# Interface edits in a minibinder against an MmyB-like ligand binding domain

The target is an MmyB-like transcription regulator ligand binding domain-containing protein from Pseudomonadota.

Target sequence: MAALAGVGLTWYTWLEQGRDINVSASFLDNISRVLKLDETERRHLFLLAHHRPPAINGRPWCALPPLVRRVIDDLALRPAYVMNLRWDVIGWNAAAERLFGFEARDPAERNMLWMLFADDRLSSRIVEWDMQAPQILASFRRDYAQAPDDEDMIGLVETLEQCSPAFRDLWRRHDVHGRCQGRRSFLVAGIGAVAFEHSTFIVDEEKHLRLVVYAALEEGDTSGALRGANAL

Starting binder sequence: SRRYLYELRHLARQLWEAVKERGIITPEARRLFREADRVIRVMGGDPELMERAADILLELIRDLFFTYTRWVRARQ

Predicted complex (target, then binder):
Amino acid sequence: MAALAGVGLTWYTWLEQGRDINVSASFLDNISRVLKLDETERRHLFLLAHHRPPAINGRPWCALPPLVRRVIDDLALRPAYVMNLRWDVIGWNAAAERLFGFEARDPAERNMLWMLFADDRLSSRIVEWDMQAPQILASFRRDYAQAPDDEDMIGLVETLEQCSPAFRDLWRRHDVHGRCQGRRSFLVAGIGAVAFEHSTFIVDEEKHLRLVVYAALEEGDTSGALRGANAL
Amino acid sequence: SRRYLYELRHLARQLWEAVKERGIITPEARRLFREADRVIRVMGGDPELMERAADILLELIRDLFFTYTRWVRARQ
Repeated sequence: MAALAGVGLTWYTWLEQGRDINVSASFLDNISRVLKLDETERRHLFLLAHHRPPAINGRPWCALPPLVRRVIDDLALRPAYVMNLRWDVIGWNAAAERLFGFEARDPAERNMLWMLFADDRLSSRIVEWDMQAPQILASFRRDYAQAPDDEDMIGLVETLEQCSPAFRDLWRRHDVHGRCQGRRSFLVAGIGAVAFEHSTFIVDEEKHLRLVVYAALEEGDTSGALRGANAL
Repeated sequence: SRRYLYELRHLARQLWEAVKERGIITPEARRLFREADRVIRVMGGDPELMERAADILLELIRDLFFTYTRWVRARQ
């Protein structure tokens, strides 16, 4: 056994020299190919390296877990949807369909950032959009920071910078003050302006799935289930 | 390349910590770690030694990753 006195911690010191280099998605794809990983193994590699699932043929890996599907369907009076780290929407309940109109979007374009900024179909129904947009984008920036070399997220941002001046201006500001909960009002067909409280929950062990829930603040003659949204 | 080598080192570190945390580092992984360390200390900018280090790191990554996946599957 060779004495390594004076050399220091060989493994740790050596890795510290490279610690600021994050692995890229293209590198992990190459490693997956070299190791001949199946789809499940590839997913585990990406989660271990980046805390996110890999893209599958340009689509997010994530399927909606059956239990999460049941939960959001049981929230009949609470608009609820699930999105992945890139904000691709992978599941929603009927109340959320009324609020966001996911069915009307091409499945490849069911991305919350895209839906909010690529056109005004959704944003025009958000009361005080100019105040809401920076908060929403701050939330996305926090998720974006979790996967700094993800080519799909980078491509999404680059495309939106090219096609949405509002997104471009806000993205360049680098605001970080947004919250994952708050109040948001929508213009709801047949009703008018409805105020909601909203919050986001991480619902999987790998911390890639976000459940977003809205609860209407106005509970007058509505069922008692809606009245207590802020009390507890 | 130099970037490729850095990315291999980073991935190997991530996997090593995950496997070590579970107490399942294999004797082969320890051997590969020591061999990689030995080559990296003397490689400088030598292209042949850099390539050798990359090959050893890839084998280490293979061992660590499949050790981890076996552990995960055994718990199911």

All structures and outcomes below are computed predictions, untested by experiment.

## p.Tyr6Ile, p.Glu7Asp and p.Leu57Ile

The p.Tyr6Ile, p.Glu7Asp, p.Leu57Ile variant is predicted to engage the target about as strongly as the starting design, which remains the incumbent. On the binder's first helix, Ile6 loses the tyrosine's contact with target Ile21. The shorter Asp7 keeps target Phe27 but gives up Val23 and the hydrogen bonds to Ser24. Position 57, on the third helix, makes no stable contact either way. The binder shifts, its His10 leaves target Val23, and its Gln14 gains a hydrogen bond to target Asn22, which may offset the losses.

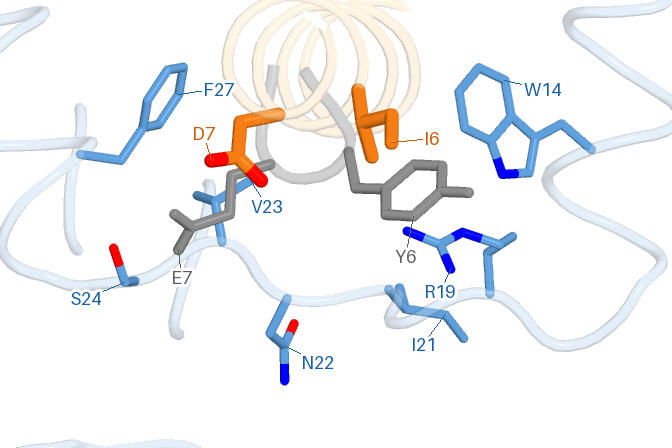
Edits p.Glu7Asp and p.Tyr6Ile, with old side chains in gray, new ones in orange and target residues, including Ile21, Ser24 and Phe27, in blue. Here and below, any dashes link polar atoms that lie close in one sampled model; the text goes by what most predictions agree on, which may be fewer bonds.

## p.Glu7Phe, p.Leu15Val and p.Leu58Val

With p.Glu7Phe, p.Leu15Val and p.Leu58Val, the binder is expected to grip the target worse than the incumbent does. The variant cannot be placed reliably, so only the old contacts offer clues. Phenylalanine cannot reproduce the glutamate's hydrogen bonds to target Ser24, and the valines may fall short of target Leu48 and Val34, which binder Leu15 and Leu58 respectively reach.

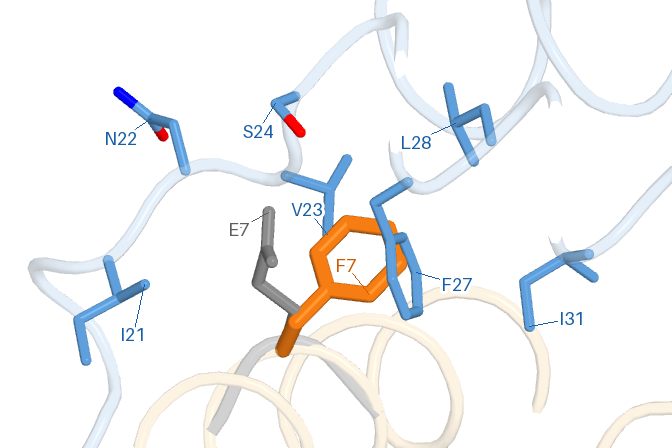
Edit p.Glu7Phe, overlaid on the earlier pose beside target Val23, Ser24 and Phe27.

## p.Phe33Tyr and p.Leu60Lys

With p.Phe33Tyr and p.Leu60Lys applied, predicted binding is reduced, and no dependable arrangement emerges. In the incumbent, Phe33 on the second helix and Leu60 on the third both lie against target Trp11. A hydroxyl and a positive charge plausibly make this nonpolar patch costlier to bury, though their effects cannot be separated.

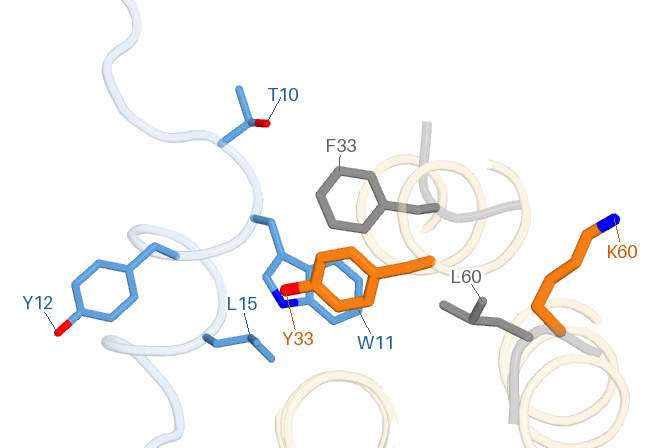
Edits p.Phe33Tyr and p.Leu60Lys, overlaid on the earlier pose beside target Thr10, Trp11 and Leu15.

## p.Ala12Asp and p.Phe65Tyr

Introducing p.Ala12Asp and p.Phe65Tyr lowers the binder's computed affinity and leaves its placement uncertain. Binder Ala12 rests on target Trp11, where a carboxylate would probably be poorly solvated. Binder Phe65 sits among target Leu37, Glu41, His44, Leu45 and Leu48, which may leave no room for a hydroxyl.

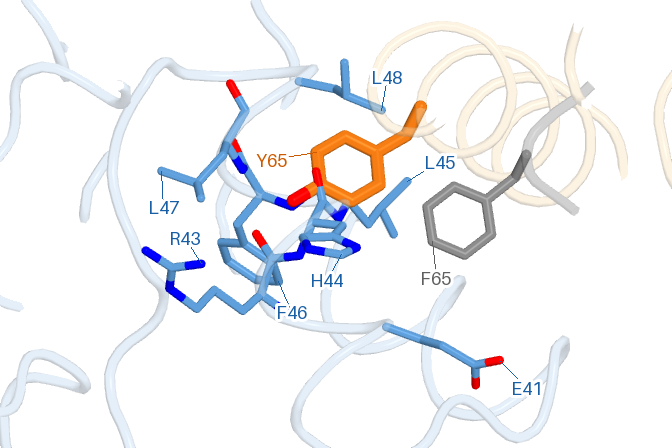
Edit p.Phe65Tyr, overlaid on the earlier pose beside target Glu41, His44, Leu45 and Leu48.

## p.Trp16Met and p.Ile61Tyr

The p.Trp16Met, p.Ile61Tyr variant is predicted to engage the target less strongly than the incumbent, with no well-defined complex. Binder Trp16 has no lasting target contact, and Ile61 only grazes target Ile31 and Leu35, so the contacts explain little. Tyrosine might crowd the interface, or losing tryptophan might loosen the binder's own fold.

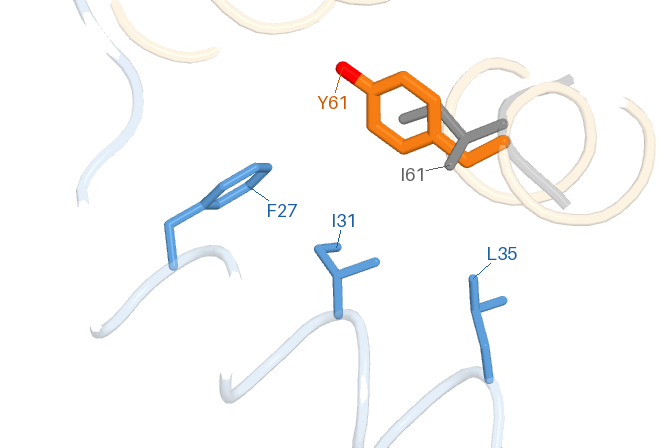
Edit p.Ile61Tyr, overlaid on the earlier pose beside target Phe27, Ile31 and Leu35.

## p.Leu11Lys and p.Thr69Ile

With p.Leu11Lys and p.Thr69Ile, the modelled binder grips the target worse, and its new contacts are unresolved. Binder Leu11 fits into a hydrophobic cluster of target Phe27, Leu28, Ile31, Leu45 and Ala49, whereas binder Thr69 merely brushes target His44. Burying a lysine in that cluster seems the likelier cost.

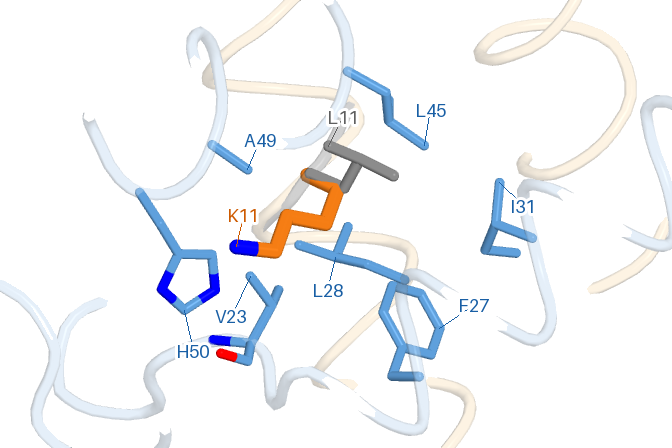
Edit p.Leu11Lys, overlaid on the earlier pose beside target Phe27, Leu28, Ile31 and Leu45.

## p.Tyr4His, p.Arg41Gln and p.Tyr68Leu

With p.Tyr4His, p.Arg41Gln and p.Tyr68Leu applied, binding is expected to be reduced. The incumbent's Tyr4, Arg41 and Tyr68, one on each helix, meet target Phe27, Thr10 and Leu48 respectively. The smaller replacements may cover less surface, but there is no trustworthy structure to show which matters.

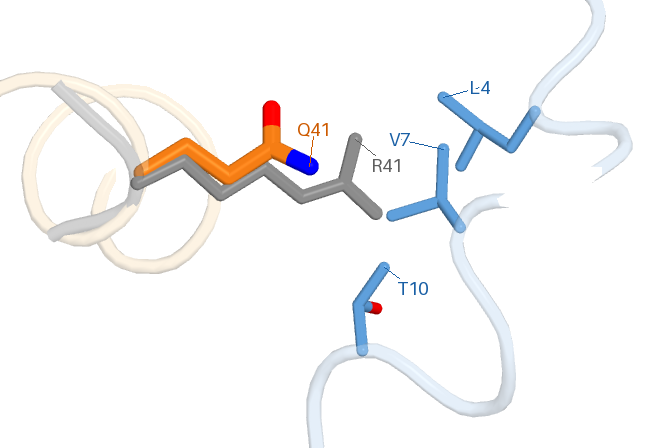
Edit p.Arg41Gln, overlaid on the earlier pose beside target Leu4, Val7 and Thr10.

## p.Glu7Gln, p.Phe65Ile and p.Phe66Arg

Introducing p.Glu7Gln, p.Phe65Ile and p.Phe66Arg greatly raises predicted affinity, and this variant becomes the incumbent. Neutral Gln7 keeps target Phe27 and trades Val23 and the Ser24 hydrogen bonds for Ile21. Ile65 retains only target Glu41 and Leu45 among the phenylalanine's partners. Arg66 gives up target Leu37 and just skims Glu41.

These local changes hardly explain so large a gain, but the binder also repositions. Its Arg9 now hydrogen-bonds to target Gln17, its Ala18 meets target Leu48, and its Arg22 forms a salt bridge with target Asp106. Removing a negative charge and two bulky rings may permit a better overall fit, although no edit can be credited alone.

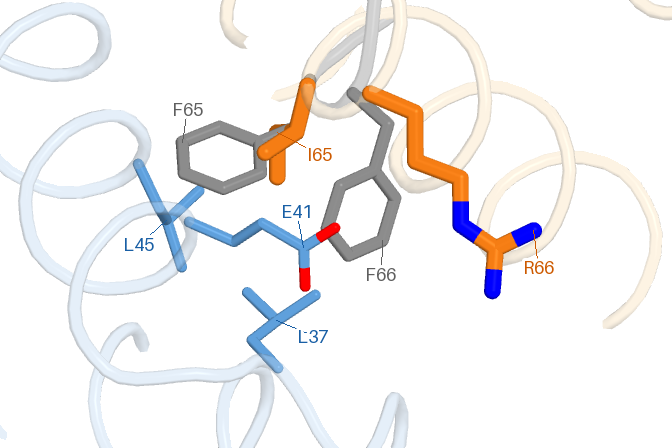
Edits p.Phe65Ile and p.Phe66Arg beside target Leu37, Glu41 and Leu45, with the earlier binder overlaid on the variant's pose.

## p.Tyr4Val, p.Gln7Tyr and p.His10Ile

The p.Tyr4Val, p.Gln7Tyr, p.His10Ile variant is computed to engage the target about as strongly as the incumbent and is not carried forward. Val4 nearly loses target Phe27, Tyr7 keeps that ring but leaves target Ile21, and Ile10 makes fuller contact with target Val23. Elsewhere, binder Tyr6 parts from target Ile21, and hydrogen bonds to target Gln17 and Ala49 disappear. Better nonpolar packing at position 10 may balance these losses.

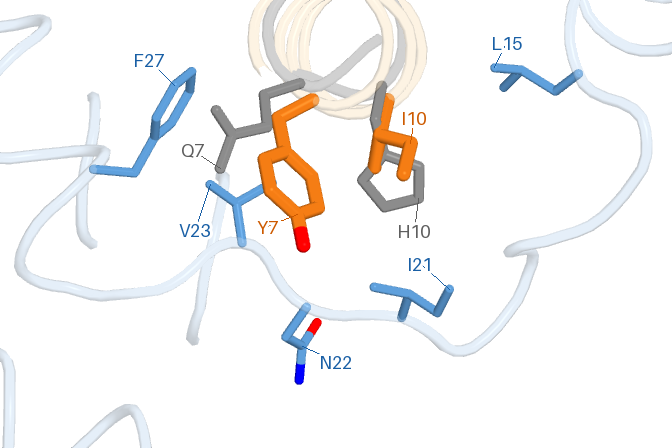
Edits p.Gln7Tyr and p.His10Ile beside target Ile21, Val23 and Phe27.

## p.Gln7Glu, p.Phe33Ser and p.Arg66Phe

With p.Gln7Glu, p.Phe33Ser and p.Arg66Phe, the binder is predicted to grip the target far worse, without settling into a clear position. The incumbent's Phe33 contacts target Val7, Thr10, Trp11 and Trp14, a surface serine is probably too small and polar to cover. The two reversions may also contribute, returning a charge beside target Ile21 and Phe27 and removing the arginine near target Glu41.

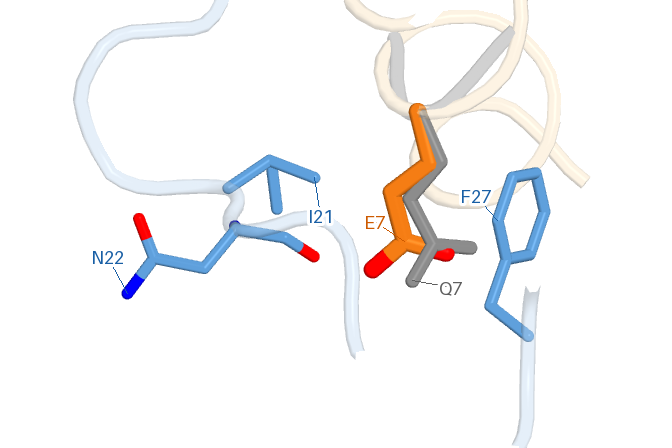
Edit p.Gln7Glu, overlaid on the earlier pose beside target Ile21, Asn22 and Phe27.

## p.Ala12Trp and p.Tyr68Ile

With p.Ala12Trp and p.Tyr68Ile applied, modelled binding is sharply reduced, and the geometry becomes uncertain. Binder Tyr68 lies against target His44, Leu48 and Asp106 and hydrogen-bonds to the aspartate. Isoleucine offers neither ring nor hydroxyl. Binder Ala12 contacts target Trp11 only lightly, but that need not mean there is room for tryptophan.

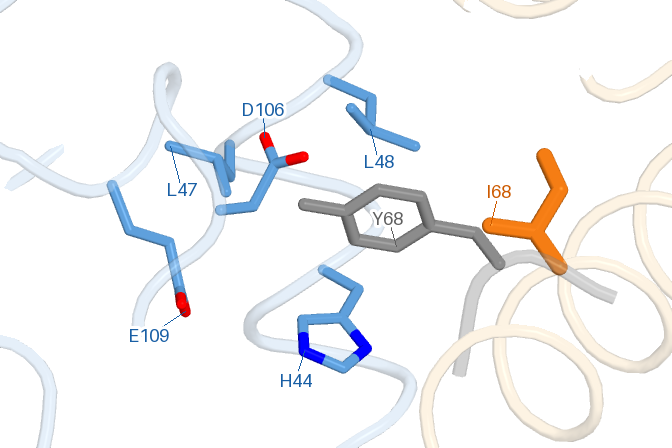
Edit p.Tyr68Ile, overlaid on the earlier pose beside target His44, Leu48 and Asp106.

## p.Tyr6Arg, p.Gln7Glu and p.Thr69Leu

Introducing p.Tyr6Arg, p.Gln7Glu and p.Thr69Leu greatly lowers expected affinity and yields no reliable complex. Binder Tyr6 and Gln7 both touch target Ile21, a nonpolar neighbor that may suit charges poorly. Binder Thr69 contacts target Glu41 and His44, making a hydrogen bond to the histidine that a leucine side chain cannot supply.

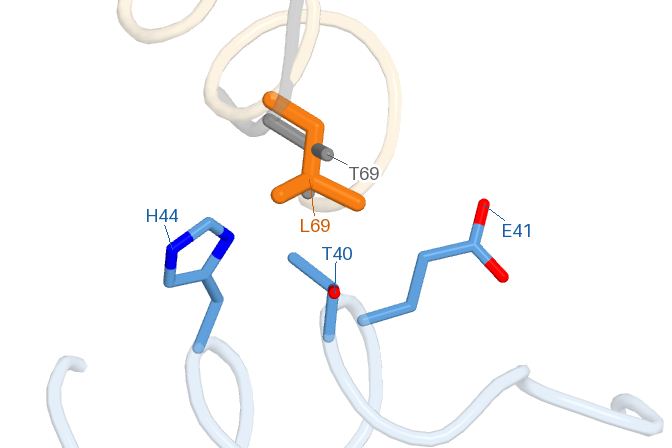
Edit p.Thr69Leu, overlaid on the earlier pose beside target Thr40, Glu41 and His44.

## p.Phe33Lys, p.Asp37Tyr and p.Arg62Met

The p.Phe33Lys, p.Asp37Tyr, p.Arg62Met variant is predicted to engage the target far less strongly than the incumbent, and its orientation is unclear. Lysine plausibly disrupts the hydrophobic contact of binder Phe33 with target Val7, Trp11 and Trp14. Replacing binder Asp37, against target Thr10, and binder Arg62, against target Leu35, could add to the cost.

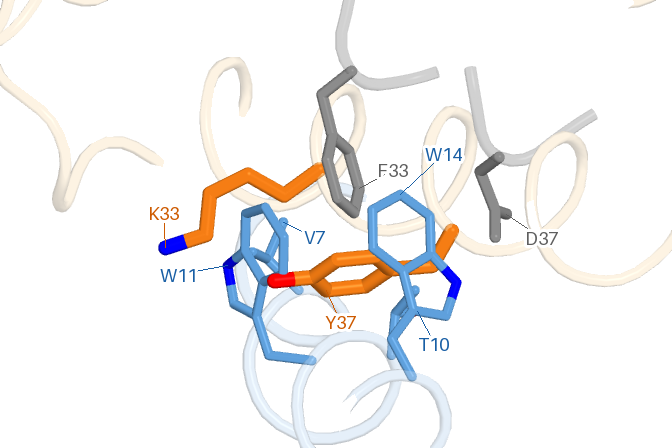
Edits p.Phe33Lys and p.Asp37Tyr, overlaid on the earlier pose beside target Val7, Thr10, Trp11 and Trp14.

## p.Tyr6Ser and p.Tyr68Arg

With p.Tyr6Ser and p.Tyr68Arg, the binder is expected to grip the target far worse and cannot be positioned with confidence. Serine probably falls short of target Ile21, the partner of binder Tyr6. Arginine could in principle pair with target Asp106, but may be a poor substitute for the tyrosine ring against target His44 and Leu48.

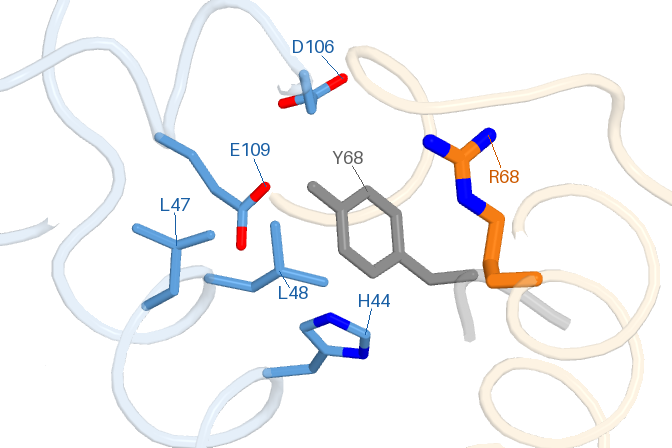
Edit p.Tyr68Arg, overlaid on the earlier pose beside target His44, Leu48 and Asp106.

## p.Arg9Gly and p.Gln14Tyr

With p.Arg9Gly and p.Gln14Tyr applied, predicted binding is enhanced, and this variant becomes the incumbent. Gly9 gives up the arginine's packing against target Trp14 and hydrogen bond to Gln17, and only grazes target Trp11, Trp14 and Leu15. Tyr14 exchanges a hydrogen bond to the backbone of target Ala49 for contact with Val23.

Binder Leu5 and Tyr6 now reach target Trp14 as binder Leu57 leaves it, and binder Asp37 gains target Trp11. Removing the long arginine may let the first helix close against the target, though the new tyrosine could equally be responsible.

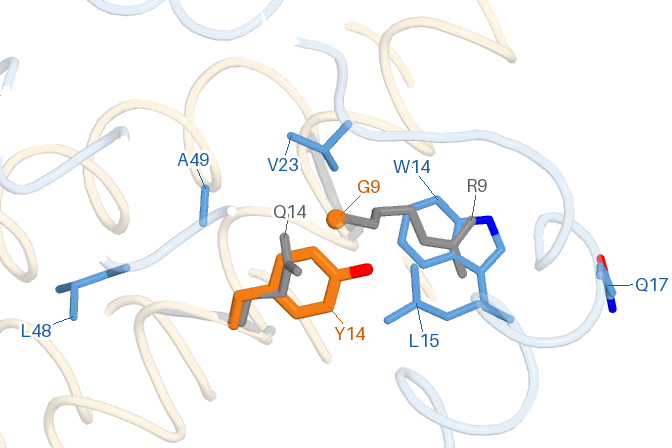
Edits p.Gln14Tyr and p.Arg9Gly beside target Trp14, Gln17, Val23 and Ala49.

## p.Arg3Glu, p.Phe33Met and p.Arg41Gln

Introducing p.Arg3Glu, p.Phe33Met and p.Arg41Gln keeps computed affinity about the same, so the incumbent stands. Glu3 still touches target Ile21 despite the charge reversal. Met33 preserves contact with target Val7 and Trp11, suggesting that nonpolar bulk suffices there. Gln41 rests against target Thr10 in place of a hydrogen bond, and binder Asp37 loses target Trp11.

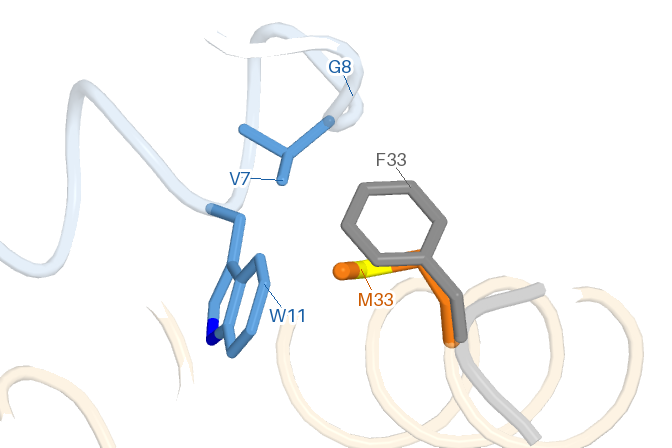
Edit p.Phe33Met beside target Val7, Gly8 and Trp11.

## The design with p.Glu7Gln, p.Arg9Gly, p.Gln14Tyr, p.Phe65Ile and p.Phe66Arg

The best design carries these five edits. Its interface is confidently modelled, and it is predicted to bind far better than the starting design.

Final binder sequence: SRRYLYQLGHLARYLWEAVKERGIITPEARRLFREADRVIRVMGGDPELMERAADILLELIRDLIRTYTRWVRARQ

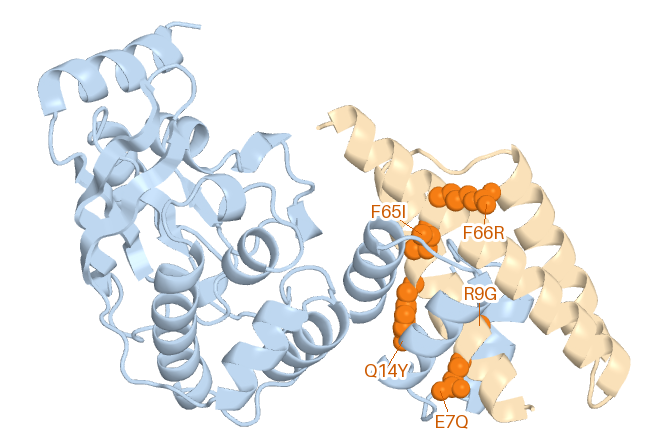
The whole final complex, with the target in pale blue, the binder in pale orange and side chains that differ from the start as orange spheres.

Because every variant combines edits, preferences at single positions are inferences. On the binder's first helix, the predictions favor hydrophobic Leu11 against target Phe27, Leu28, Ile31 and Leu45, with binder Leu15 against target Leu48. They favor a small residue at position 12, Gly9 together with Tyr14, and an uncharged glutamine or tyrosine at position 7. Binder Tyr6 covers target Trp14 and Ile21, although isoleucine is tolerated there in the starting background.

On the second helix, they favor phenylalanine or methionine at position 33 against target Trp11. On the third, they favor nonpolar Leu60 against that same tryptophan, compact Ile65 against target Leu45 (introduced together with binder Arg66), and the hydroxyl-bearing Tyr68 and Thr69, which hydrogen-bond to target Asp106 and His44 respectively.

The predictions weigh against charges at binder positions 11, 12, 33 and 60, bulky rings at 12 and 61, a return to glutamate at 7, and loss of the tyrosine at 68.